Mutating a minibinder against a Halobacteriales restriction endonuclease

The target, a restriction endonuclease from Halobacteriales, or possibly one domain of it: MDVVGHADEHFVAVELEWRRADPVNNTAKLLYYVDEGELDDYDRISVFQVFTGYYDLASGGISSKREIAEFVGDVAADSFSQVSFSPVTFGLEPPKRGGEWPEEWEAVAEETVEKIVRRV

The starting design, a 91-residue minibinder: MVRYLTVRGHRVRVEFDPDTNTVRIFDEDDREVASAELRVVSREDDGTVTSLERIEFRLRDGREVTGILFIVFNERTGELDSVRLFVPPNQ

Modelled complex:
Amino acid sequence: MDVVGHADEHFVAVELEWRRADPVNNTAKLLYYVDEGELDDYDRISVFQVFTGYYDLASGGISSKREIAEFVGDVAADSFSQVSFSPVTFGLEPPKRGGEWPEEWEAVAEETVEKIVRRV
Amino acid sequence: MVRYLTVRGHRVRVEFDPDTNTVRIFDEDDREVASAELRVVSREDDGTVTSLERIEFRLRDGREVTGILFIVFNERTGELDSVRLFVPPNQ
């Protein structure tokens, strides 16, 4: 998990999926830990999985890598009443190593943070 | 390697082949109702391998099941540590 917050029996996690080949690993961990009772002390568990434009298809859909990760996250949220799962799009693709970020990246990051904060 | 699960009141038999990382699921009449190659989602230094896949099949009473088959296998010891099928309640 990339960012974790604890407040008033509320566990919040934000997972950043930059170019990862297997983002489903993070939602699989969520499902496993919740099922094992590792998070039973929390009244509310909010998980946000943030996907960059790397996972967008030219055809207008999302990568199968994102699709399976979201399905597992949705199963976790549907199976455990204290769990919420929110996939979030970061509307830019990160540059390759050594490349430059597009000028609008700070605005996109601020927009993304606002989406998450609004839903916590 | 064989495990039995109860799914919505029906017993199913899950056969896991660690050499191919595949599963076959059989209903109460020993009919194969699903098969899949699993995705490895983690490997630990102690030999623990966690795998999963979306599984769809039909129970003997005709109801459809869609869920996640989740398997924990230790490739060092040869032990099948966990077989779970997570089925959302509103499927």

The site lay mainly on two helical stretches of the target, one running through N25, A28, L31, Y32 and D35, the other through I68, F71, V72, V75 and D78. The binder faced them with strands 5 to 8 and a loop near its C-terminus. All structures and binding effects here were computed by a model, and none was measured. Each candidate was made from the best design so far, the incumbent, and compared with it.

1. R84→Q changed the strand 8 arginine that formed a salt bridge with target D35. The variant was predicted to perform far worse than the incumbent, and the model could not place it reliably. Glutamine can hydrogen bond but has no charge, so losing the ion pair was the likely cause.

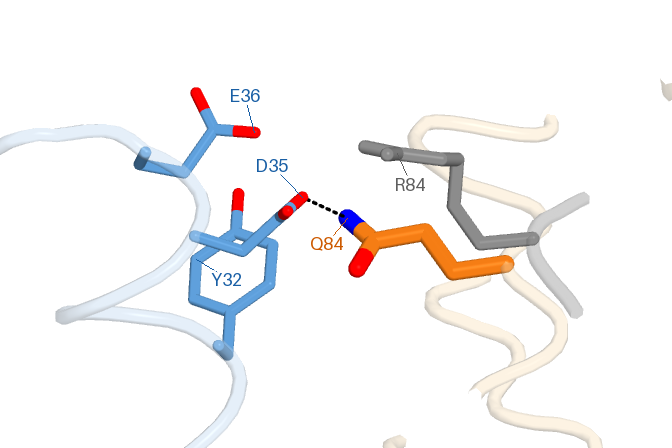
R84→Q beside target Y32, D35 and E36, with the old side chain in gray, the new one in orange and target residues in blue. In every panel, a dashed line is a polar contact in that particular model; only those that persist from model to model count as bonds in the text.

2. P88→L replaced a loop proline that rested against target V75 and D78. Predicted affinity worsened, and no dependable binding mode emerged. Proline's compact ring restrains the backbone, which may have helped hold the loop against the helix.

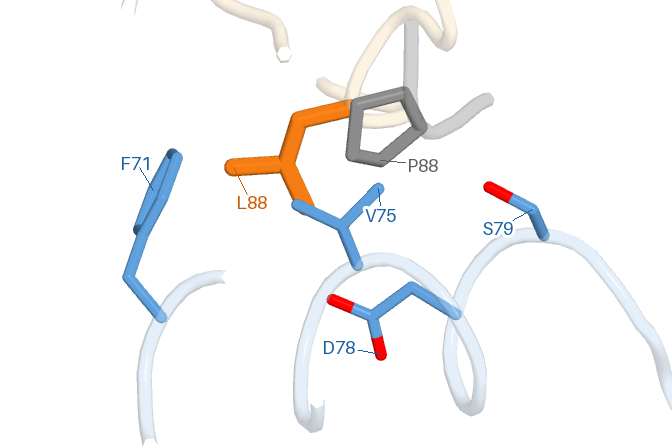
P88→L, overlaid on the earlier design's pose, near target F71, V75, D78 and S79.

3. R84→N put asparagine in place of the arginine paired with target D35. This was predicted to make a much poorer binder, with an uncertain position on the target. Neutral like glutamine and shorter still, asparagine again suggested that polarity could not substitute for charge and reach.

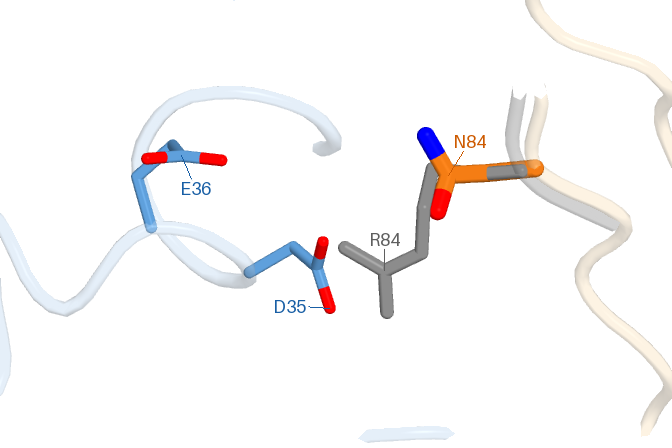
R84→N, overlaid on the earlier design's pose, near target D35 and E36.

4. R39→L altered a strand 5 arginine that lay against target I68. The modelled complex seemed more loosely bound, and its geometry was unresolved. Leucine might seem a natural partner for isoleucine, so that contact alone did not explain the loss. Arginine's length or charge may have mattered on this acidic target.

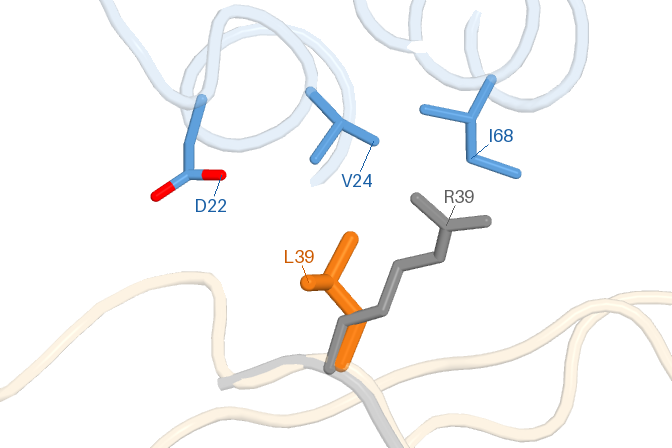
R39→L with target D22, V24 and I68.

5. V41→S changed a strand 5 valine that touched target N25 and A28 and made a backbone hydrogen bond to N25. The variant was predicted to perform on par with the incumbent and was not kept. Serine retained the hydrogen bond but lost the packing, while binder F70 picked up target A28. The valine side chain apparently added little, or the new contact compensated.

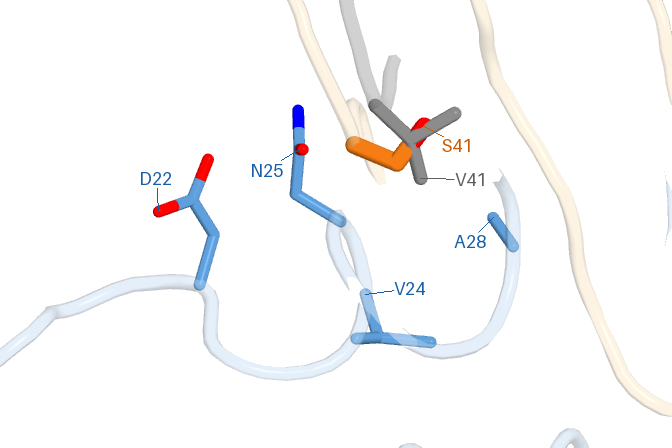
V41→S with target D22, V24, N25 and A28.

6. R54→N shortened the strand 6 residue that leaned on target F71. Computed affinity fell sharply, and the model found no convincing arrangement. Arginine can lay its long chain and flat, charged tip along an aromatic ring, which asparagine probably could not match.

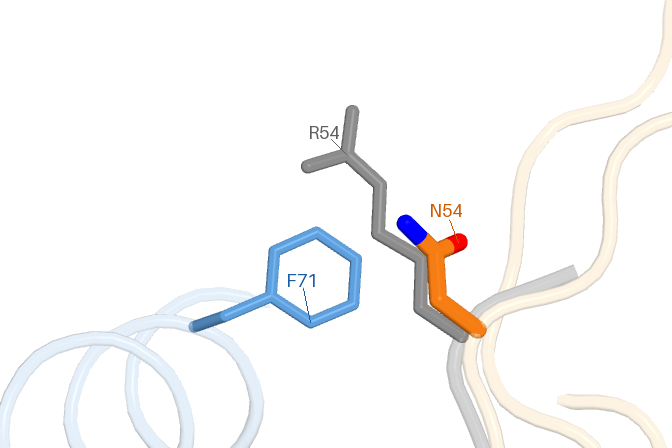
R54→N beside target F71.

7. P88→S swapped the proline next to target V75 and D78 for a small polar residue. The prediction was a poorer binder with no settled placement. Since both a larger and a smaller residue had lost ground, proline's shape and rigidity looked more important than size.

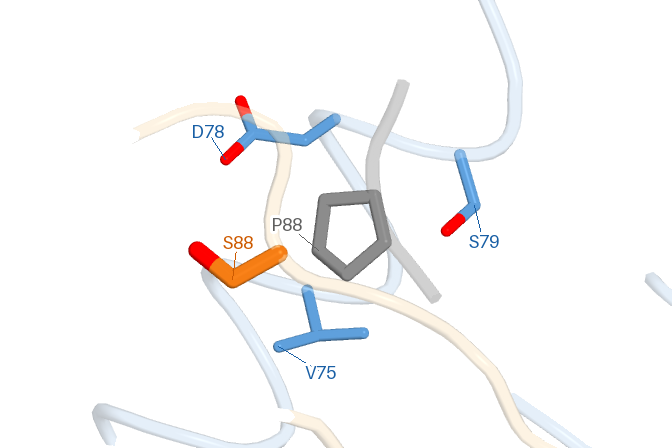
P88→S with target V75, D78 and S79.

8. F86→M replaced the strand 8 phenylalanine that sat against target L31 and D35. The complex was expected to be more loosely bound, and its structure was uncertain. Methionine is hydrophobic but flexible, hinting that this spot favored a flat, rigid ring.

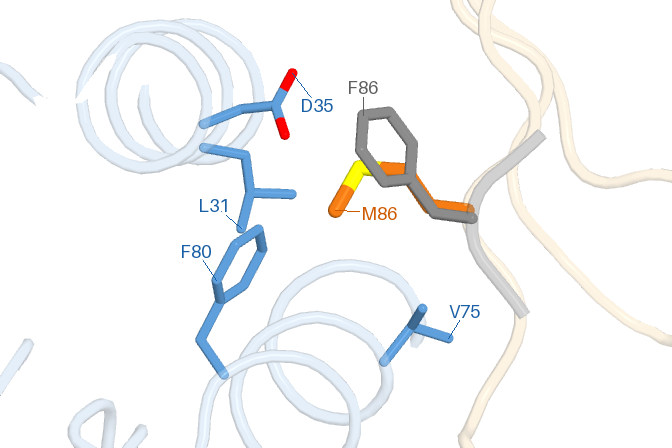
F86→M with target L31, D35, V75 and F80.

9. L52→D introduced an acid on strand 6, where leucine nestled against target A28 and V72. The variant was predicted to perform far worse and could not be positioned with confidence. Burying a carboxylate against nonpolar side chains is costly, which probably explained the drop.

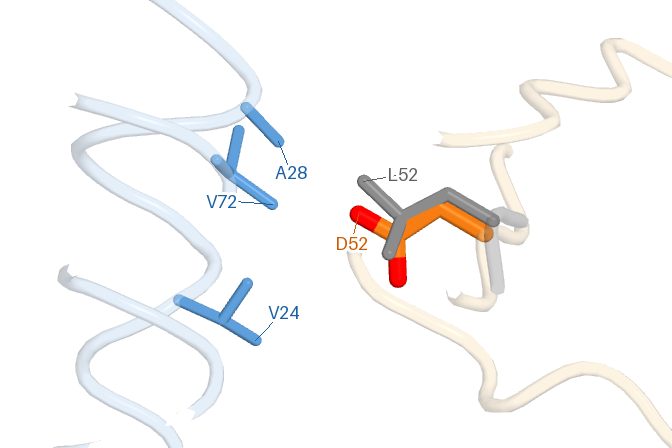
L52→D, overlaid on the earlier design's pose, near target V24, A28 and V72.

10. L52→P put proline in place of the same leucine, between target A28 and V72. Predicted affinity worsened greatly, again without a trustworthy structure. Proline lacks both leucine's reach and the backbone NH used in strand pairing, so it may have harmed the sheet as well as the contact.

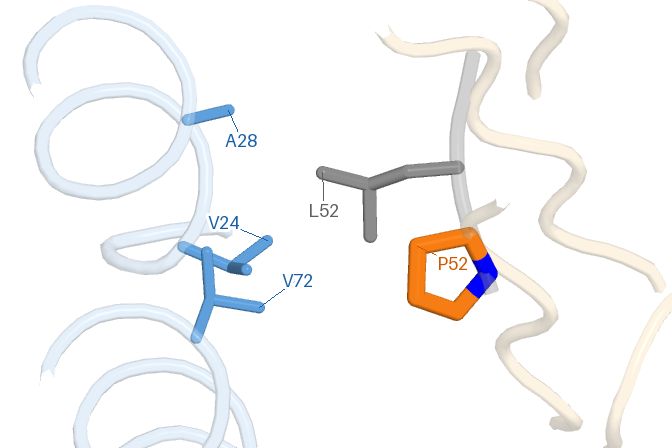
L52→P with target V24, A28 and V72.

11. I68→V trimmed one carbon from the binder's strand 7 isoleucine, which touched target F71 and V72. This was predicted to give a better binder, and it became the incumbent. Valine kept those partners and added target L31 and V75, while binder F70 gained target A28. The smaller side chain, still well suited to a strand, may have let the sheet settle closer to both helices.

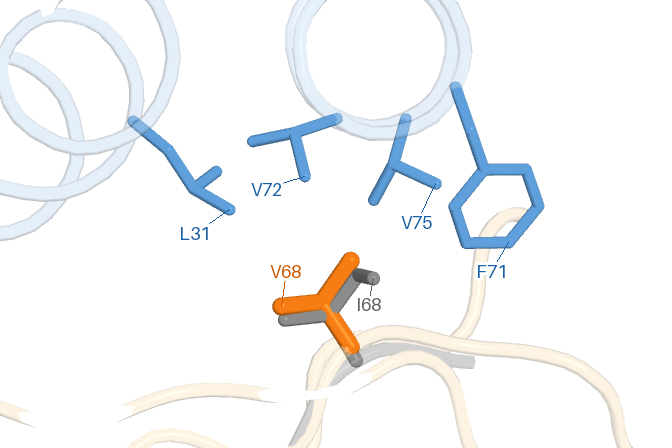
Binder I68→V with target L31, F71, V72 and V75.

12. F86→Y added a hydroxyl to the ring lying against target L31 and D35. The modelled complex seemed more tightly bound, and the mutation was carried forward with I68→V. Tyrosine preserved the packing and hydrogen bonded to D35, while binder R84 gained a salt bridge to target E36. A ring with a polar tip seemed to suit this border between hydrophobic and acidic surface.

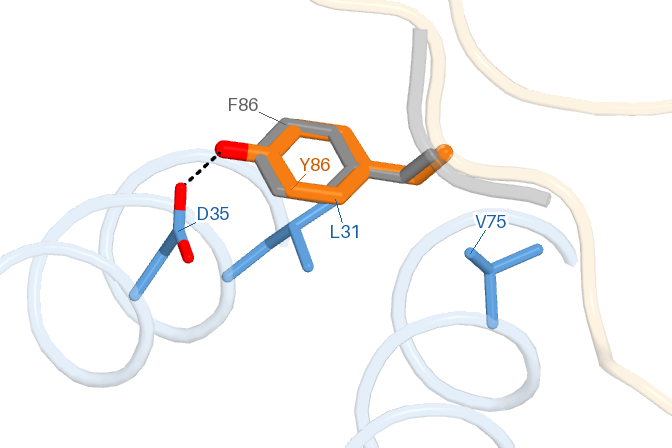
F86→Y with target L31, D35 and V75.

13. S42→N changed a strand 5 serine that had no consistent contact with the target. The variant was predicted to perform about as well as the incumbent and was left behind. Asparagine made no lasting contact either, as might be expected for a side chain outside the interface.

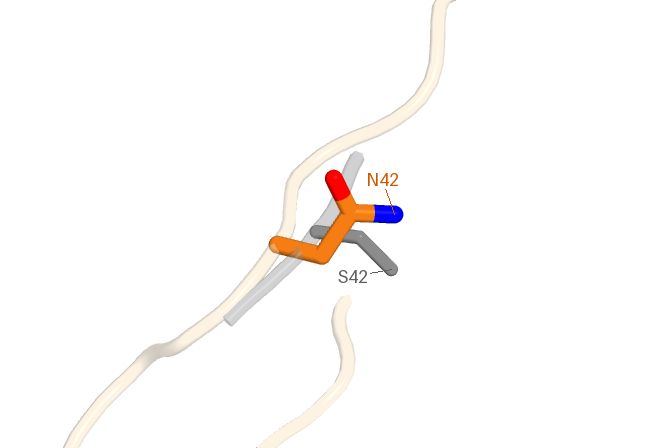
S42→N, with no target residue near enough to be drawn.

14. R84→F placed an aromatic ring where arginine now paired with both target D35 and E36. Computed affinity dropped steeply, with no reliable pose. Bulk did not help, and the common thread with glutamine and asparagine appeared to be the missing positive charge.

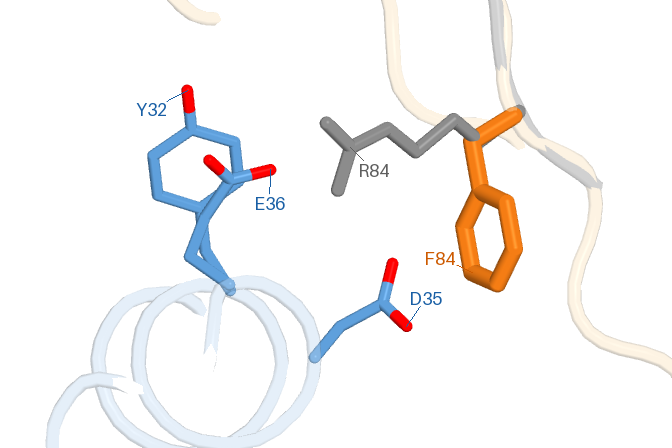
R84→F, overlaid on the earlier design's pose, near target Y32, D35 and E36.

15. R54→Y exchanged the arginine alongside target F71 for tyrosine. The prediction was a much poorer binder whose placement stayed unclear. Although aromatic rings can stack, tyrosine also failed to stand in for arginine, suggesting a need for its flexible reach or its charge.

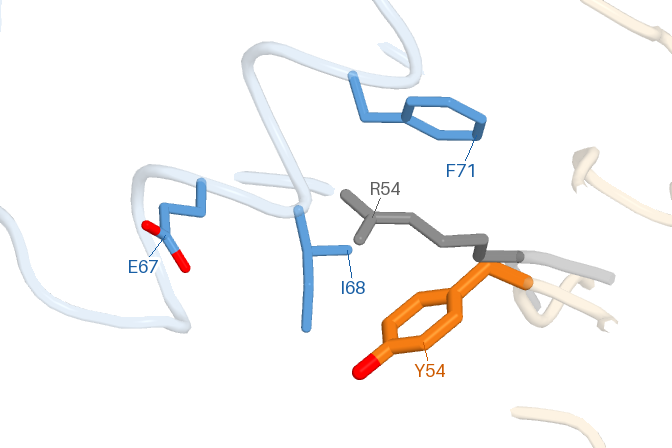
R54→Y with target E67, I68 and F71.

16. Y86→P replaced the tyrosine that touched target L31 and D35 and hydrogen bonded to the latter. The complex was predicted to be far more loosely bound, and no clear pose emerged. Proline removed both ring and hydroxyl, and may also have distorted strand 8.

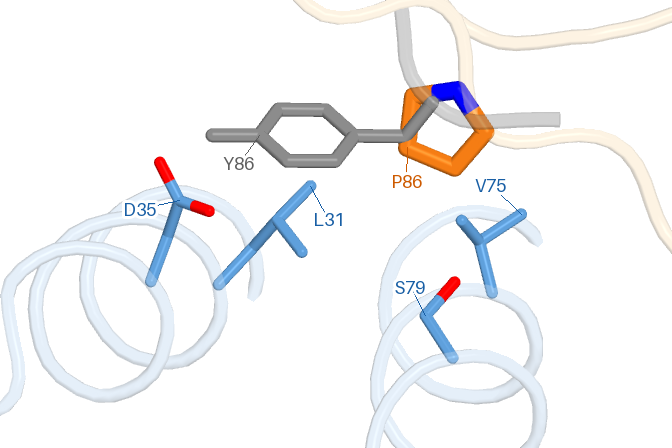
Y86→P with target L31, D35, V75 and S79.

17. F70→L shrank a strand 7 residue that by now touched target A28, L31 and Y32. The variant was predicted to outperform the incumbent and replaced it. Leucine kept only Y32, but binder V72 now also reached target Y32, and binder Y86 met target F80. Removing bulk may have allowed these other residues to seat better.

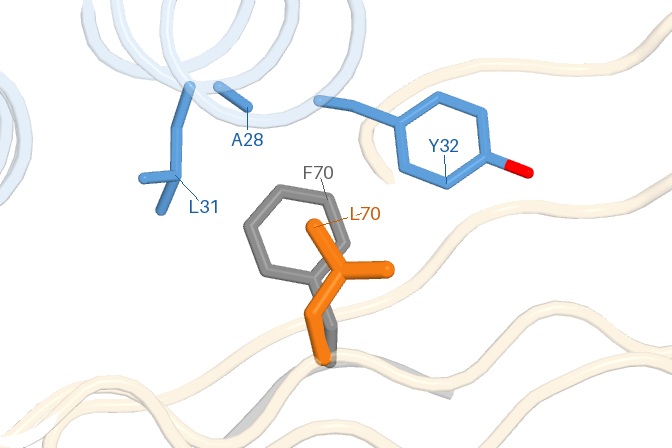
F70→L with target A28, L31 and Y32.

18. L70→W enlarged the new leucine, which rested on target Y32. Predicted affinity worsened, so leucine stayed. Tryptophan touched target A28, L31 and Y32, as phenylalanine had, but binder V72 lost its contact with Y32. A large ring here seemed to gain contacts for itself at its neighbor's expense.

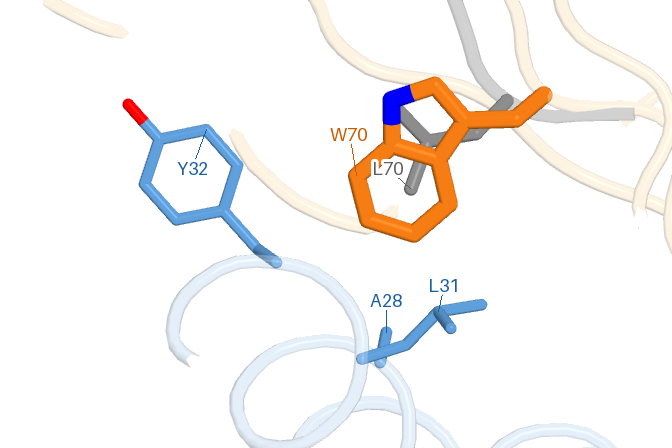
L70→W with target A28, L31 and Y32.

The best design overall was candidate 17, carrying I68→V/F70→L/F86→Y. It was predicted to bind far better than the starting design, with a confidently modelled interface.

Its sequence: MVRYLTVRGHRVRVEFDPDTNTVRIFDEDDREVASAELRVVSREDDGTVTSLERIEFRLRDGREVTGVLLIVFNERTGELDSVRLYVPPNQ

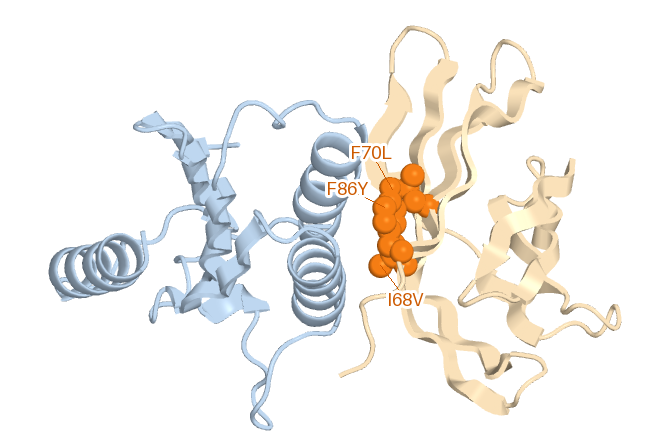
The whole final complex, with the target in pale blue, the binder in pale orange and the side chains that differ from the start as orange spheres.

Against this target, the predictions favored a hydrophobic center built from modest side chains: binder L52 against target A28 and V72, binder V68 against target L31, F71, V72 and V75, and binder L70 and V72 against target Y32. At the acidic edge they favored arginine at binder position 84, paired with target D35 and E36, and tyrosine at 86, covering target L31 and hydrogen bonding to D35.

Around the rim, they favored keeping binder R39 by target I68, binder R54 by target I68 and F71, and binder P88 by target V75 and D78. Binder positions 41 and 42 each tolerated the one swap tried, with the backbone hydrogen bond from 41 to target N25 surviving. The changes to avoid, by these predictions, were removing the arginines at 39, 54 or 84, replacing P88, burying an acid at 52, putting proline at strand positions 52 or 86, giving up the ring at 86, and crowding position 70 with a large aromatic.